Target, the DUF4219 domain-containing protein from Chlorella variabilis: MTTDGTSGISVERLDWNNYPAWAANMKFFLTTKKCWHMVIHTEPAANAEDRKADELALSYIGLCVKPVHQPTILRCTTSNQAWTTLQETFAAKTFARKLQLRRDLNSLKMC

Starting nanobody, numbered sequentially along the chain: QVQLVESGGGLVQPGRSLRLSCAASGYTISDRTMAWYRQAPGKQRELVASIFSLGLTNYADSVKGRFTISRDNGKNTVYLQMNSLKPEDTAVYYCNVPSDNYWGQGTQVTVSS

Predicted starting complex, target first:
């Protein structure tokens, strides 16, 4: 959910440690912008309205990743490509990060 | 044949402004994301600003509030307005079409007293 200027809620930019929450929040946000259907759409846009929705979704995805990840999104031409690429890249890294955090917690005494 | 030609670079004093232009030929930019990158001596090339086909923009933290990317699709041209220039902005600036990996040859910007 993006910041609206009154309630203060915002979508954190994607990094390797927040993919599940980021993905859920982005899906909700893109649904409210009426462009989520193009993110899951694997075929080329059939009309001008869907092309605009796809470009909008791609733009929003690109705005909500940390700068180090932006070049990956900028190379994409569809929101489905961007979403799939991020899912493949970050779902695995989030899993590995969670395993590392569990090992760290298991080795800690109370701080 | 696709060409991206940057212009507008130069030597300026800190605090001054420059406007870079990137004219595309052999390629229509209206439906493409466009980007400016820069590379300082001895450093990796870094993304400075990007502009999506619908006009939404993004900036590196180091230039946010000082630089503005814009596009004129009628002229098939992308601009980078650089205000309040600092010595650390010294670099070669490259125009880029990320989806097709097209790059210009770059324009030098030097900011020094």
């Amino acid at each position: 959910m993006t910041t609206d200027g009154t309630s203060g809620i915002s979508v954190e930019r994607l990094d390797w440690n927040n993919y599940p929450a980021w993905a859920a929040n982005m899906k909700f946000f893109l649904t409210t912008k009426k462009c989520w259907h193009m993110v899951i759409h694997t075929e080329p846009a059939a009309n001008a309205e869907d092309r605009k929705a796809d470009e909008l979704a791609l733009s929003y995805i690109g705005l909500c990743v940390k700068p180090v990840h932006q070049p990956t999104i900028l190379r994409c031409t569809t929101s489905n490509q961007a979403w799939t690429t991020l899912q493949e890249t970050f779902a695995a890294k989030t899993f590995a990060r969670k395993l590392q955090l569990r090992r760290d917690l298991n080795s800690l005494k109370m701080c | 044949q696709v060409q991206l030609v940057e212009s507008g670079g130069g030597l300026v004093q800190p605090g001054r402004s420059l406007r870079l232009s990137c004219a595309a030929s052999g390629y229509t930019i209206s439906d493409r994301t466009m980007a400016w990158y820069r590379q300082a001596p001895g450093k990796q090339r870094e993304l400075v600003a990007s502009i999506f086909s619908l006009g939404l923009t993004n900036y590196a933290d180091s230039v946010k509030g000082r630089f503005t990317i814009s596009r004129d699709n009628g002229k098939n041209t992308v601009y980078l307005q650089m205000n309040s220039l600092k010595p650390e902005d010294t670099a070669v600036y490259y125009c880029n079409v990320p989806s097709d990996n097209y790059w210009g040859q770059g324009t030098q910007v030097t900011v020094s007293s």

All structures and changes in binding described here were predicted, and none was measured.

## Variant 1: positions 54 and 56

Within the binder, the CDR2 swaps p.Leu54Val and p.Leu56Ile increased predicted affinity, and this variant became the current lead. Position 54 still lay against target Glu55 and Leu56, and position 56 against target Ser59 and Leu63. The stiffer, beta-branched side chains may have fitted better, but the unchanged contacts did not explain the gain.

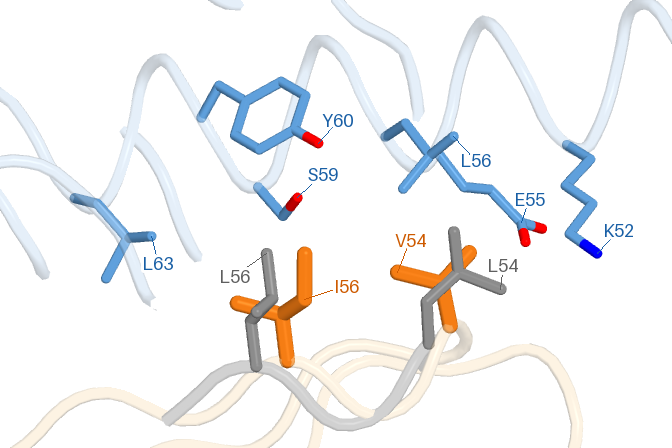
The swaps p.Leu54Val and p.Leu56Ile, with old side chains gray and new ones orange, beside target Glu55, Leu56, Ser59 and Leu63 in blue. Throughout, dashed lines are the polar contacts of just the one model drawn; the text goes by what most predictions agree on, which may be fewer bonds.

## Variant 2: positions 50 and 52

With p.Ser50Gly and p.Phe52Leu, predicted binding came out far weaker than for the current lead. Both CDR2 residues had touched target Leu74, and the phenylalanine also covered target Leu58 and Ser59. The variant could not be placed reliably. Losing the broad aromatic ring was a plausible cause, although that swap was not isolated.

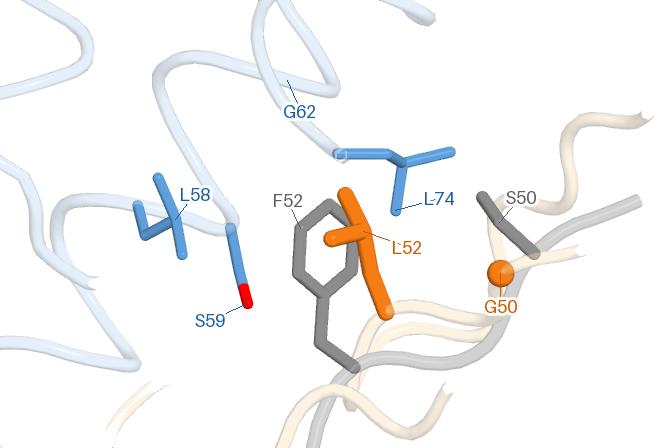
The swaps p.Phe52Leu and p.Ser50Gly beside target Leu58, Ser59, Gly62 and Leu74.

## Variant 3: position 33

The p.Thr33Asn variant was predicted to bind more tightly than the current lead, and replaced it. In CDR1, threonine had rested against target Leu74, whereas asparagine hydrogen-bonded to the backbone of target Leu74 and Cys76. An amide suits exposed backbone groups, and these bonds apparently outweighed the loss of one between binder Ser53 and target Glu55.

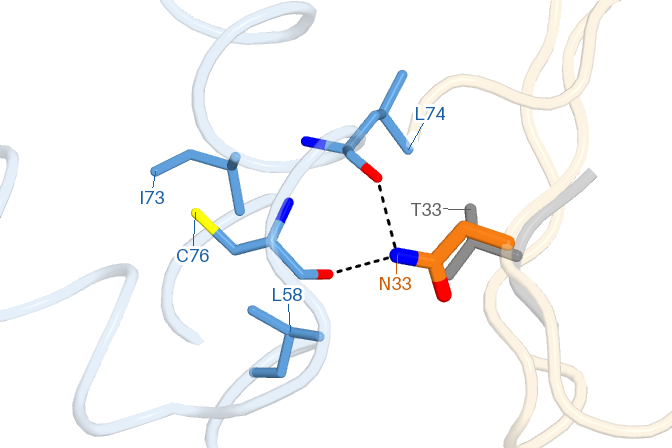
The swap p.Thr33Asn near target Ile73, Leu74 and Cys76.

## Variant 4: positions 53 and 56

Together, p.Ser53Thr and p.Ile56Ser sharply decreased predicted affinity. Binder position 53 went from grazing target Glu55 to hydrogen-bonding with target Ser59, while position 56 let go of Ser59 and kept only Leu63. The nanobody shifted, losing its Asn33 bonds and bringing its Arg32 near the similarly charged target Arg51. A small, polar serine probably could not replace the isoleucine's packing.

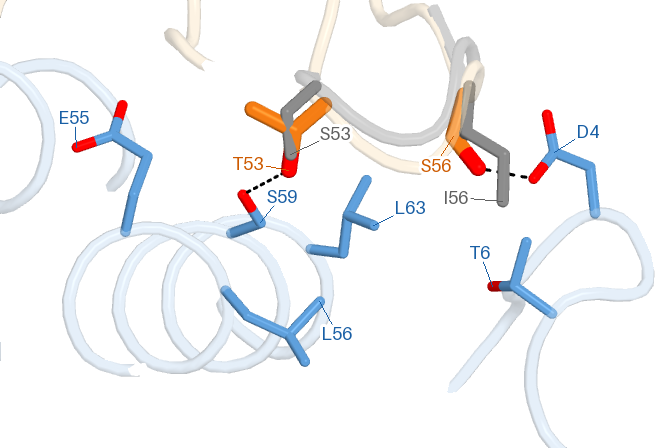
The swaps p.Ile56Ser and p.Ser53Thr near target Glu55, Ser59 and Leu63, with the old binder laid onto the new pose.

## Variant 5: positions 33 and 54

With the reversions p.Asn33Thr and p.Val54Leu, modelled binding was far weaker than for the current lead. Binder Thr33 gave up the backbone bonds and only brushed target Leu74. Binder Leu54 added contact with target Lys52, and binder Ser53 regained its bond to target Glu55, but neither compensated. This was consistent with an important role for the asparagine, though the leucine may have shared the blame.

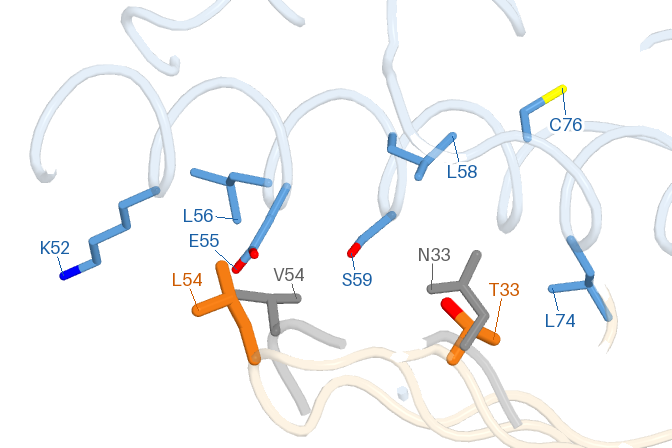
The swaps p.Val54Leu and p.Asn33Thr with target Lys52, Glu55, Leu56, Leu74 and Cys76.

## Variant 6: position 98

The p.Pro98Gln variant was predicted to bind far more loosely than the current lead. The CDR3 proline had sat against target Leu74 and Arg75, and with glutamine no dependable complex emerged. The ring probably supplied a compact nonpolar surface and a fixed loop shape that a flexible, polar side chain could not.

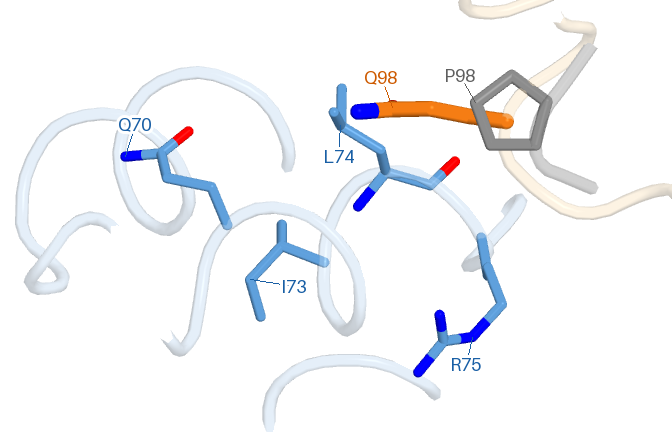
The swap p.Pro98Gln, laid onto the earlier pose, near target Leu74 and Arg75.

## Variant 7: position 56

On its own, p.Ile56Ser greatly decreased the binder's predicted affinity. Isoleucine had spanned target Ser59 and Leu63, whereas serine scarcely reached Leu63. The nanobody shifted again, its Asn33 leaving the backbone of target Leu74 and Cys76 for Glu55. This swap could therefore account for variant 4, and it suggested that nonpolar bulk here kept the whole interface aligned.

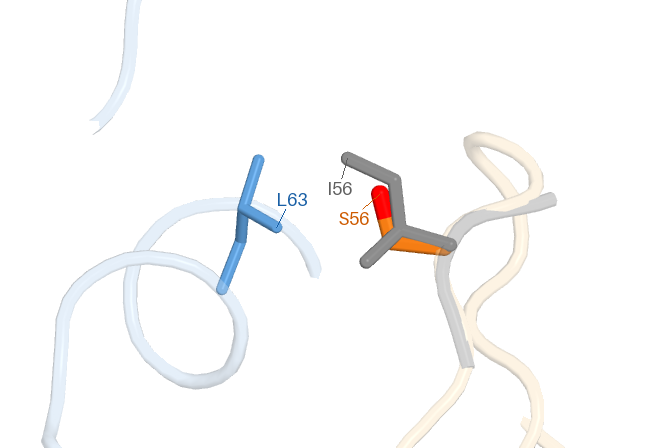
The swap p.Ile56Ser beside target Leu63, with the old binder laid onto the new pose.

## Variant 8: positions 33, 53 and 99

With p.Asn33Glu, p.Ser53Ala and p.Ser99His, computed binding came out far weaker than for the current lead. The model found no convincing arrangement. Both serines had made only glancing contacts, so suspicion fell mainly on the glutamate, whose charged carboxylate cannot donate hydrogen bonds to the target backbone as an amide can.

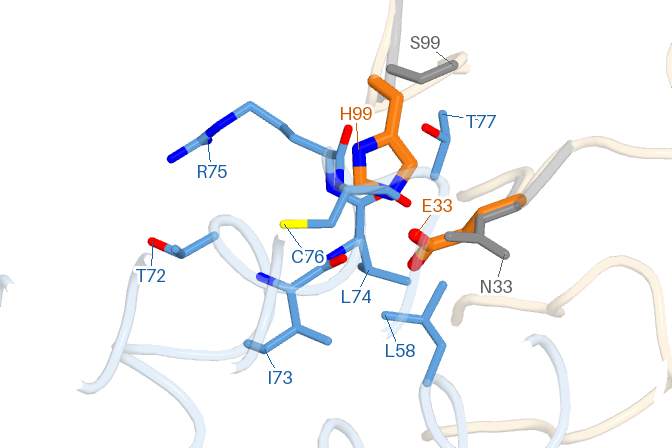
The swaps p.Asn33Glu and p.Ser99His, laid onto the earlier pose, near target Leu74, Arg75, Cys76 and Thr77.

## Variant 9: position 56

The p.Ile56His variant was expected to bind much more loosely than the current lead. Histidine kept contact with target Leu63 but lost Ser59. As the pose shifted, binder Asn33 moved to target Glu55 and binder Phe52 left target Leu58. Size alone seemed insufficient, with a flat, polar ring a poor substitute for a branched hydrocarbon.

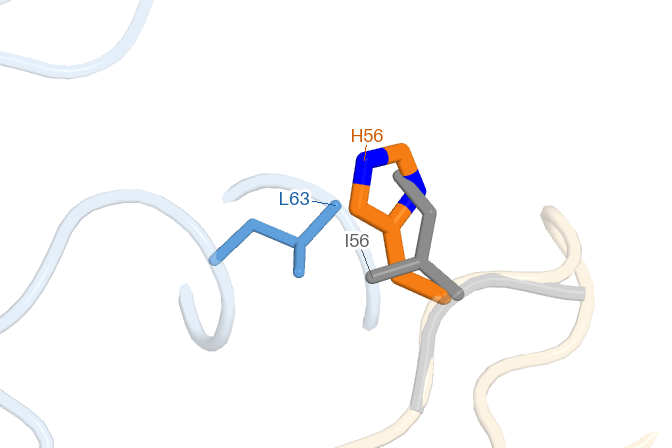
The swap p.Ile56His beside target Leu63, with the old binder laid onto the new pose.

## Variant 10: positions 53 and 98

Within the binder, p.Ser53Ile and p.Pro98Gly greatly decreased predicted affinity. The nanobody docked differently, with its Ile53 against target Glu55 and Leu56. Position 98 left target Leu74 and Arg75 and merely skimmed Glu55. Glycine may have loosened CDR3, in keeping with variant 6, but the two swaps' effects could not be separated.

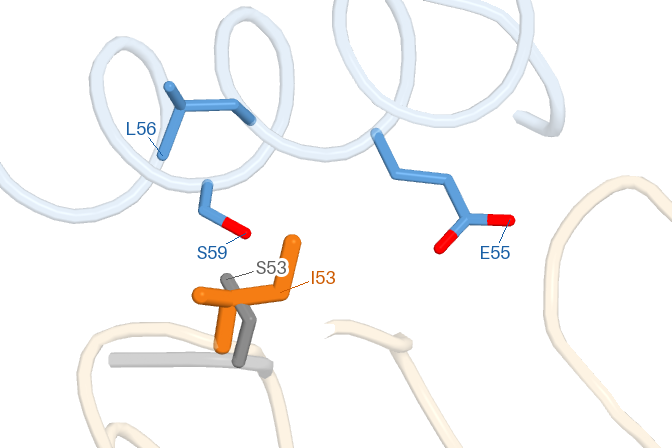
The swap p.Ser53Ile near target Glu55, Leu56 and Ser59, with the old binder laid onto the new pose.

## Variant 11: positions 33, 52 and 98

With p.Asn33Arg, p.Phe52Arg and p.Pro98Asp, predicted binding fell far below that of the current lead. All three original residues had met target Leu74, and without them no reliable pose was found. Burying charges around a leucine probably cost too much, since they must shed water to approach it.

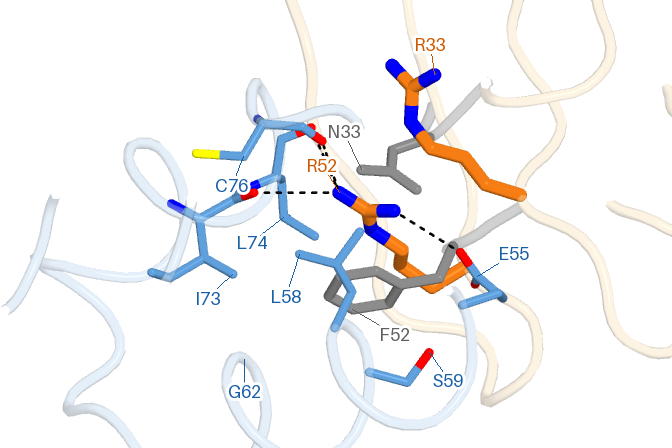
The swaps p.Phe52Arg and p.Asn33Arg near target Leu58, Ser59, Leu74 and Cys76.

## Variant 12: position 58

The p.Asn58Leu variant was predicted to be on par with the current lead and was not adopted. This CDR2 position stayed against target Leu63 and traded a hydrogen bond to target Gln70 for packing. Binder Asn33, Leu47 and Phe52 gained packing with target Leu74, Pro71 and Ile73, respectively. The added contact may have just offset the lost bond.

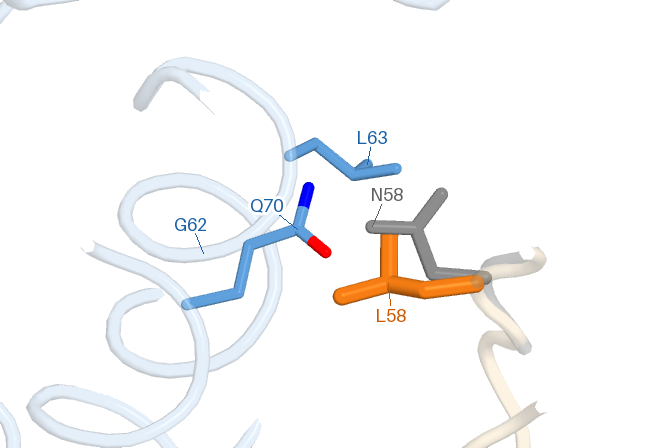
The swap p.Asn58Leu beside target Gly62, Leu63 and Gln70.

## Variant 13: positions 33 and 98

Combining p.Asn33Glu and p.Pro98Leu steeply decreased predicted affinity. The swaps removed the amide that bonded to the target backbone and the ring that met target Leu74 and Arg75, leaving no trustworthy placement. Keeping position 98 nonpolar was not enough in this pairing, though the glutamate alone might have caused the loss.

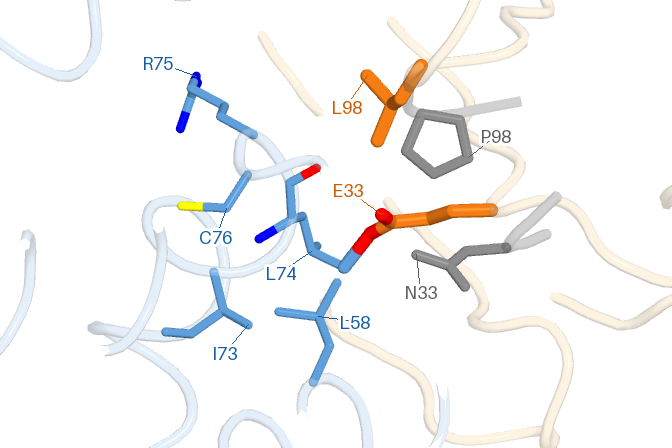
The swaps p.Asn33Glu and p.Pro98Leu near target Leu74, Arg75 and Cys76.

## Variant 14: positions 50, 53 and 58

With p.Ser50Gly, p.Ser53Thr and p.Asn58Leu, predicted binding came out stronger than for the current lead, and all three swaps were carried forward. Binder Thr53 both hydrogen-bonded to and pressed against target Glu55, which serine had only grazed. Binder Gly50 eased away from target Leu74, and binder Leu58 lay against target Gln70. The contacts with target Pro71 and Ile73 seen in variant 12 returned.

Since p.Asn58Leu alone had been neutral, the gain probably needed the threonine, the glycine or both. Their acceptance here also pointed to p.Phe52Leu and p.Ile56Ser as the likelier problems in variants 2 and 4.

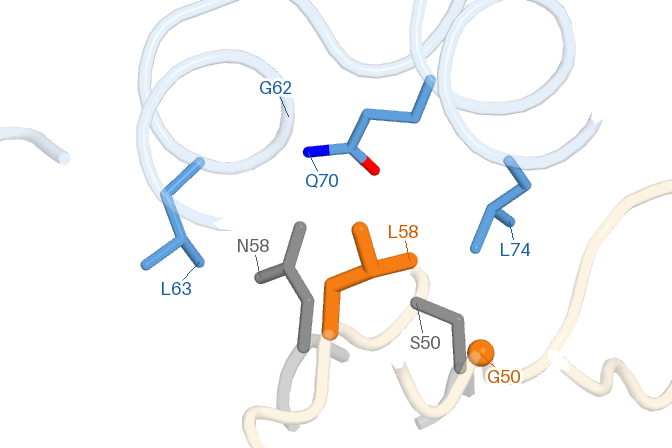
The swaps p.Asn58Leu and p.Ser50Gly with target Leu63, Gln70 and Leu74.

## Variant 15: positions 31, 53 and 56

The variant carrying p.Asp31Phe, p.Thr53Leu and p.Ile56Ala was predicted to bind more loosely than the current lead. Binder Phe31 reached target Lys52, where aspartate had no steady partner. Binder Leu53 lost the bond to target Glu55 but lay against it and target Leu56, and bonded through its backbone to target Ser59. Binder Ala56 hardly reached target Leu63, and the nanobody shifted and lost its Asn33 bonds to target Leu74 and Cys76. That echoed the earlier replacements of isoleucine and implicated the alanine.

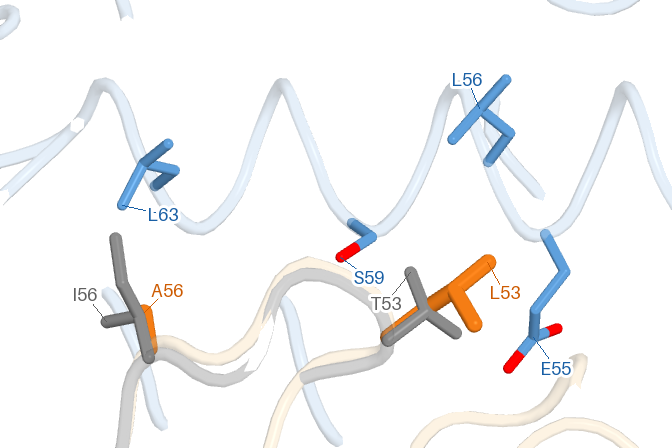
The swaps p.Thr53Leu and p.Ile56Ala near target Glu55, Leu56, Ser59 and Leu63, with the old binder laid onto the new pose.

## Variant 16: position 35

Within the binder, p.Ala35Leu greatly decreased predicted affinity. The CDR1 alanine had only lightly touched target Leu74, and with leucine the complex could not be modelled with confidence. The larger side chain probably crowded the interface or the nanobody's own residues, so a light contact need not have meant spare room.

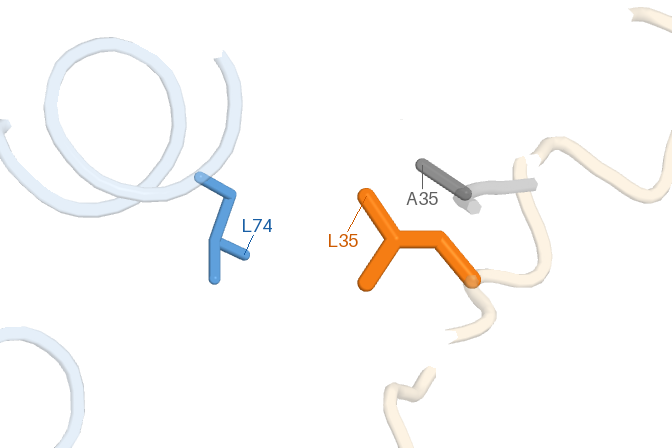
The swap p.Ala35Leu beside target Leu74.

## What the predictions favored

Variant 14 was the best design, with a confidently modelled interface and far better predicted binding than the start. It carried p.Thr33Asn, p.Ser50Gly, p.Ser53Thr, p.Leu54Val, p.Leu56Ile and p.Asn58Leu.

Final sequence: QVQLVESGGGLVQPGRSLRLSCAASGYTISDRNMAWYRQAPGKQRELVAGIFTVGITLYADSVKGRFTISRDNGKNTVYLQMNSLKPEDTAVYYCNVPSDNYWGQGTQVTVSS

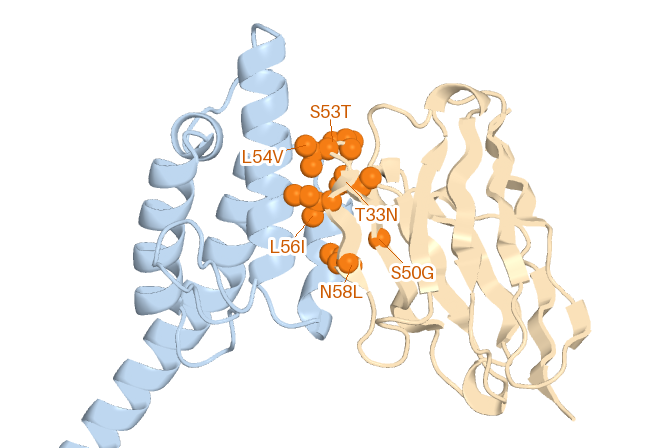
The final complex, with the target pale blue, the binder pale orange and side chains that differ from the start as orange spheres.

The predictions favored a binder that surrounded target Leu74 with nonpolar side chains: aromatic Phe52, rigid Pro98 and framework Leu47. Beside them, they favored a neutral amide at binder position 33 to bond with the backbone of target Leu74 and Cys76. Along the target helix from Glu55 to Leu63, the preferred binder combination was Thr53, Val54 and Ile56, with the branched hydrocarbon at 56 apparently holding the pose. Binder position 58 accepted asparagine or leucine.

The predictions disfavored small or polar residues at binder position 56, added bulk at 35, and every variant that replaced Phe52 or Pro98 or put a charge at 33. New contacts elsewhere never made up for a shift that pulled binder Asn33 off the target backbone.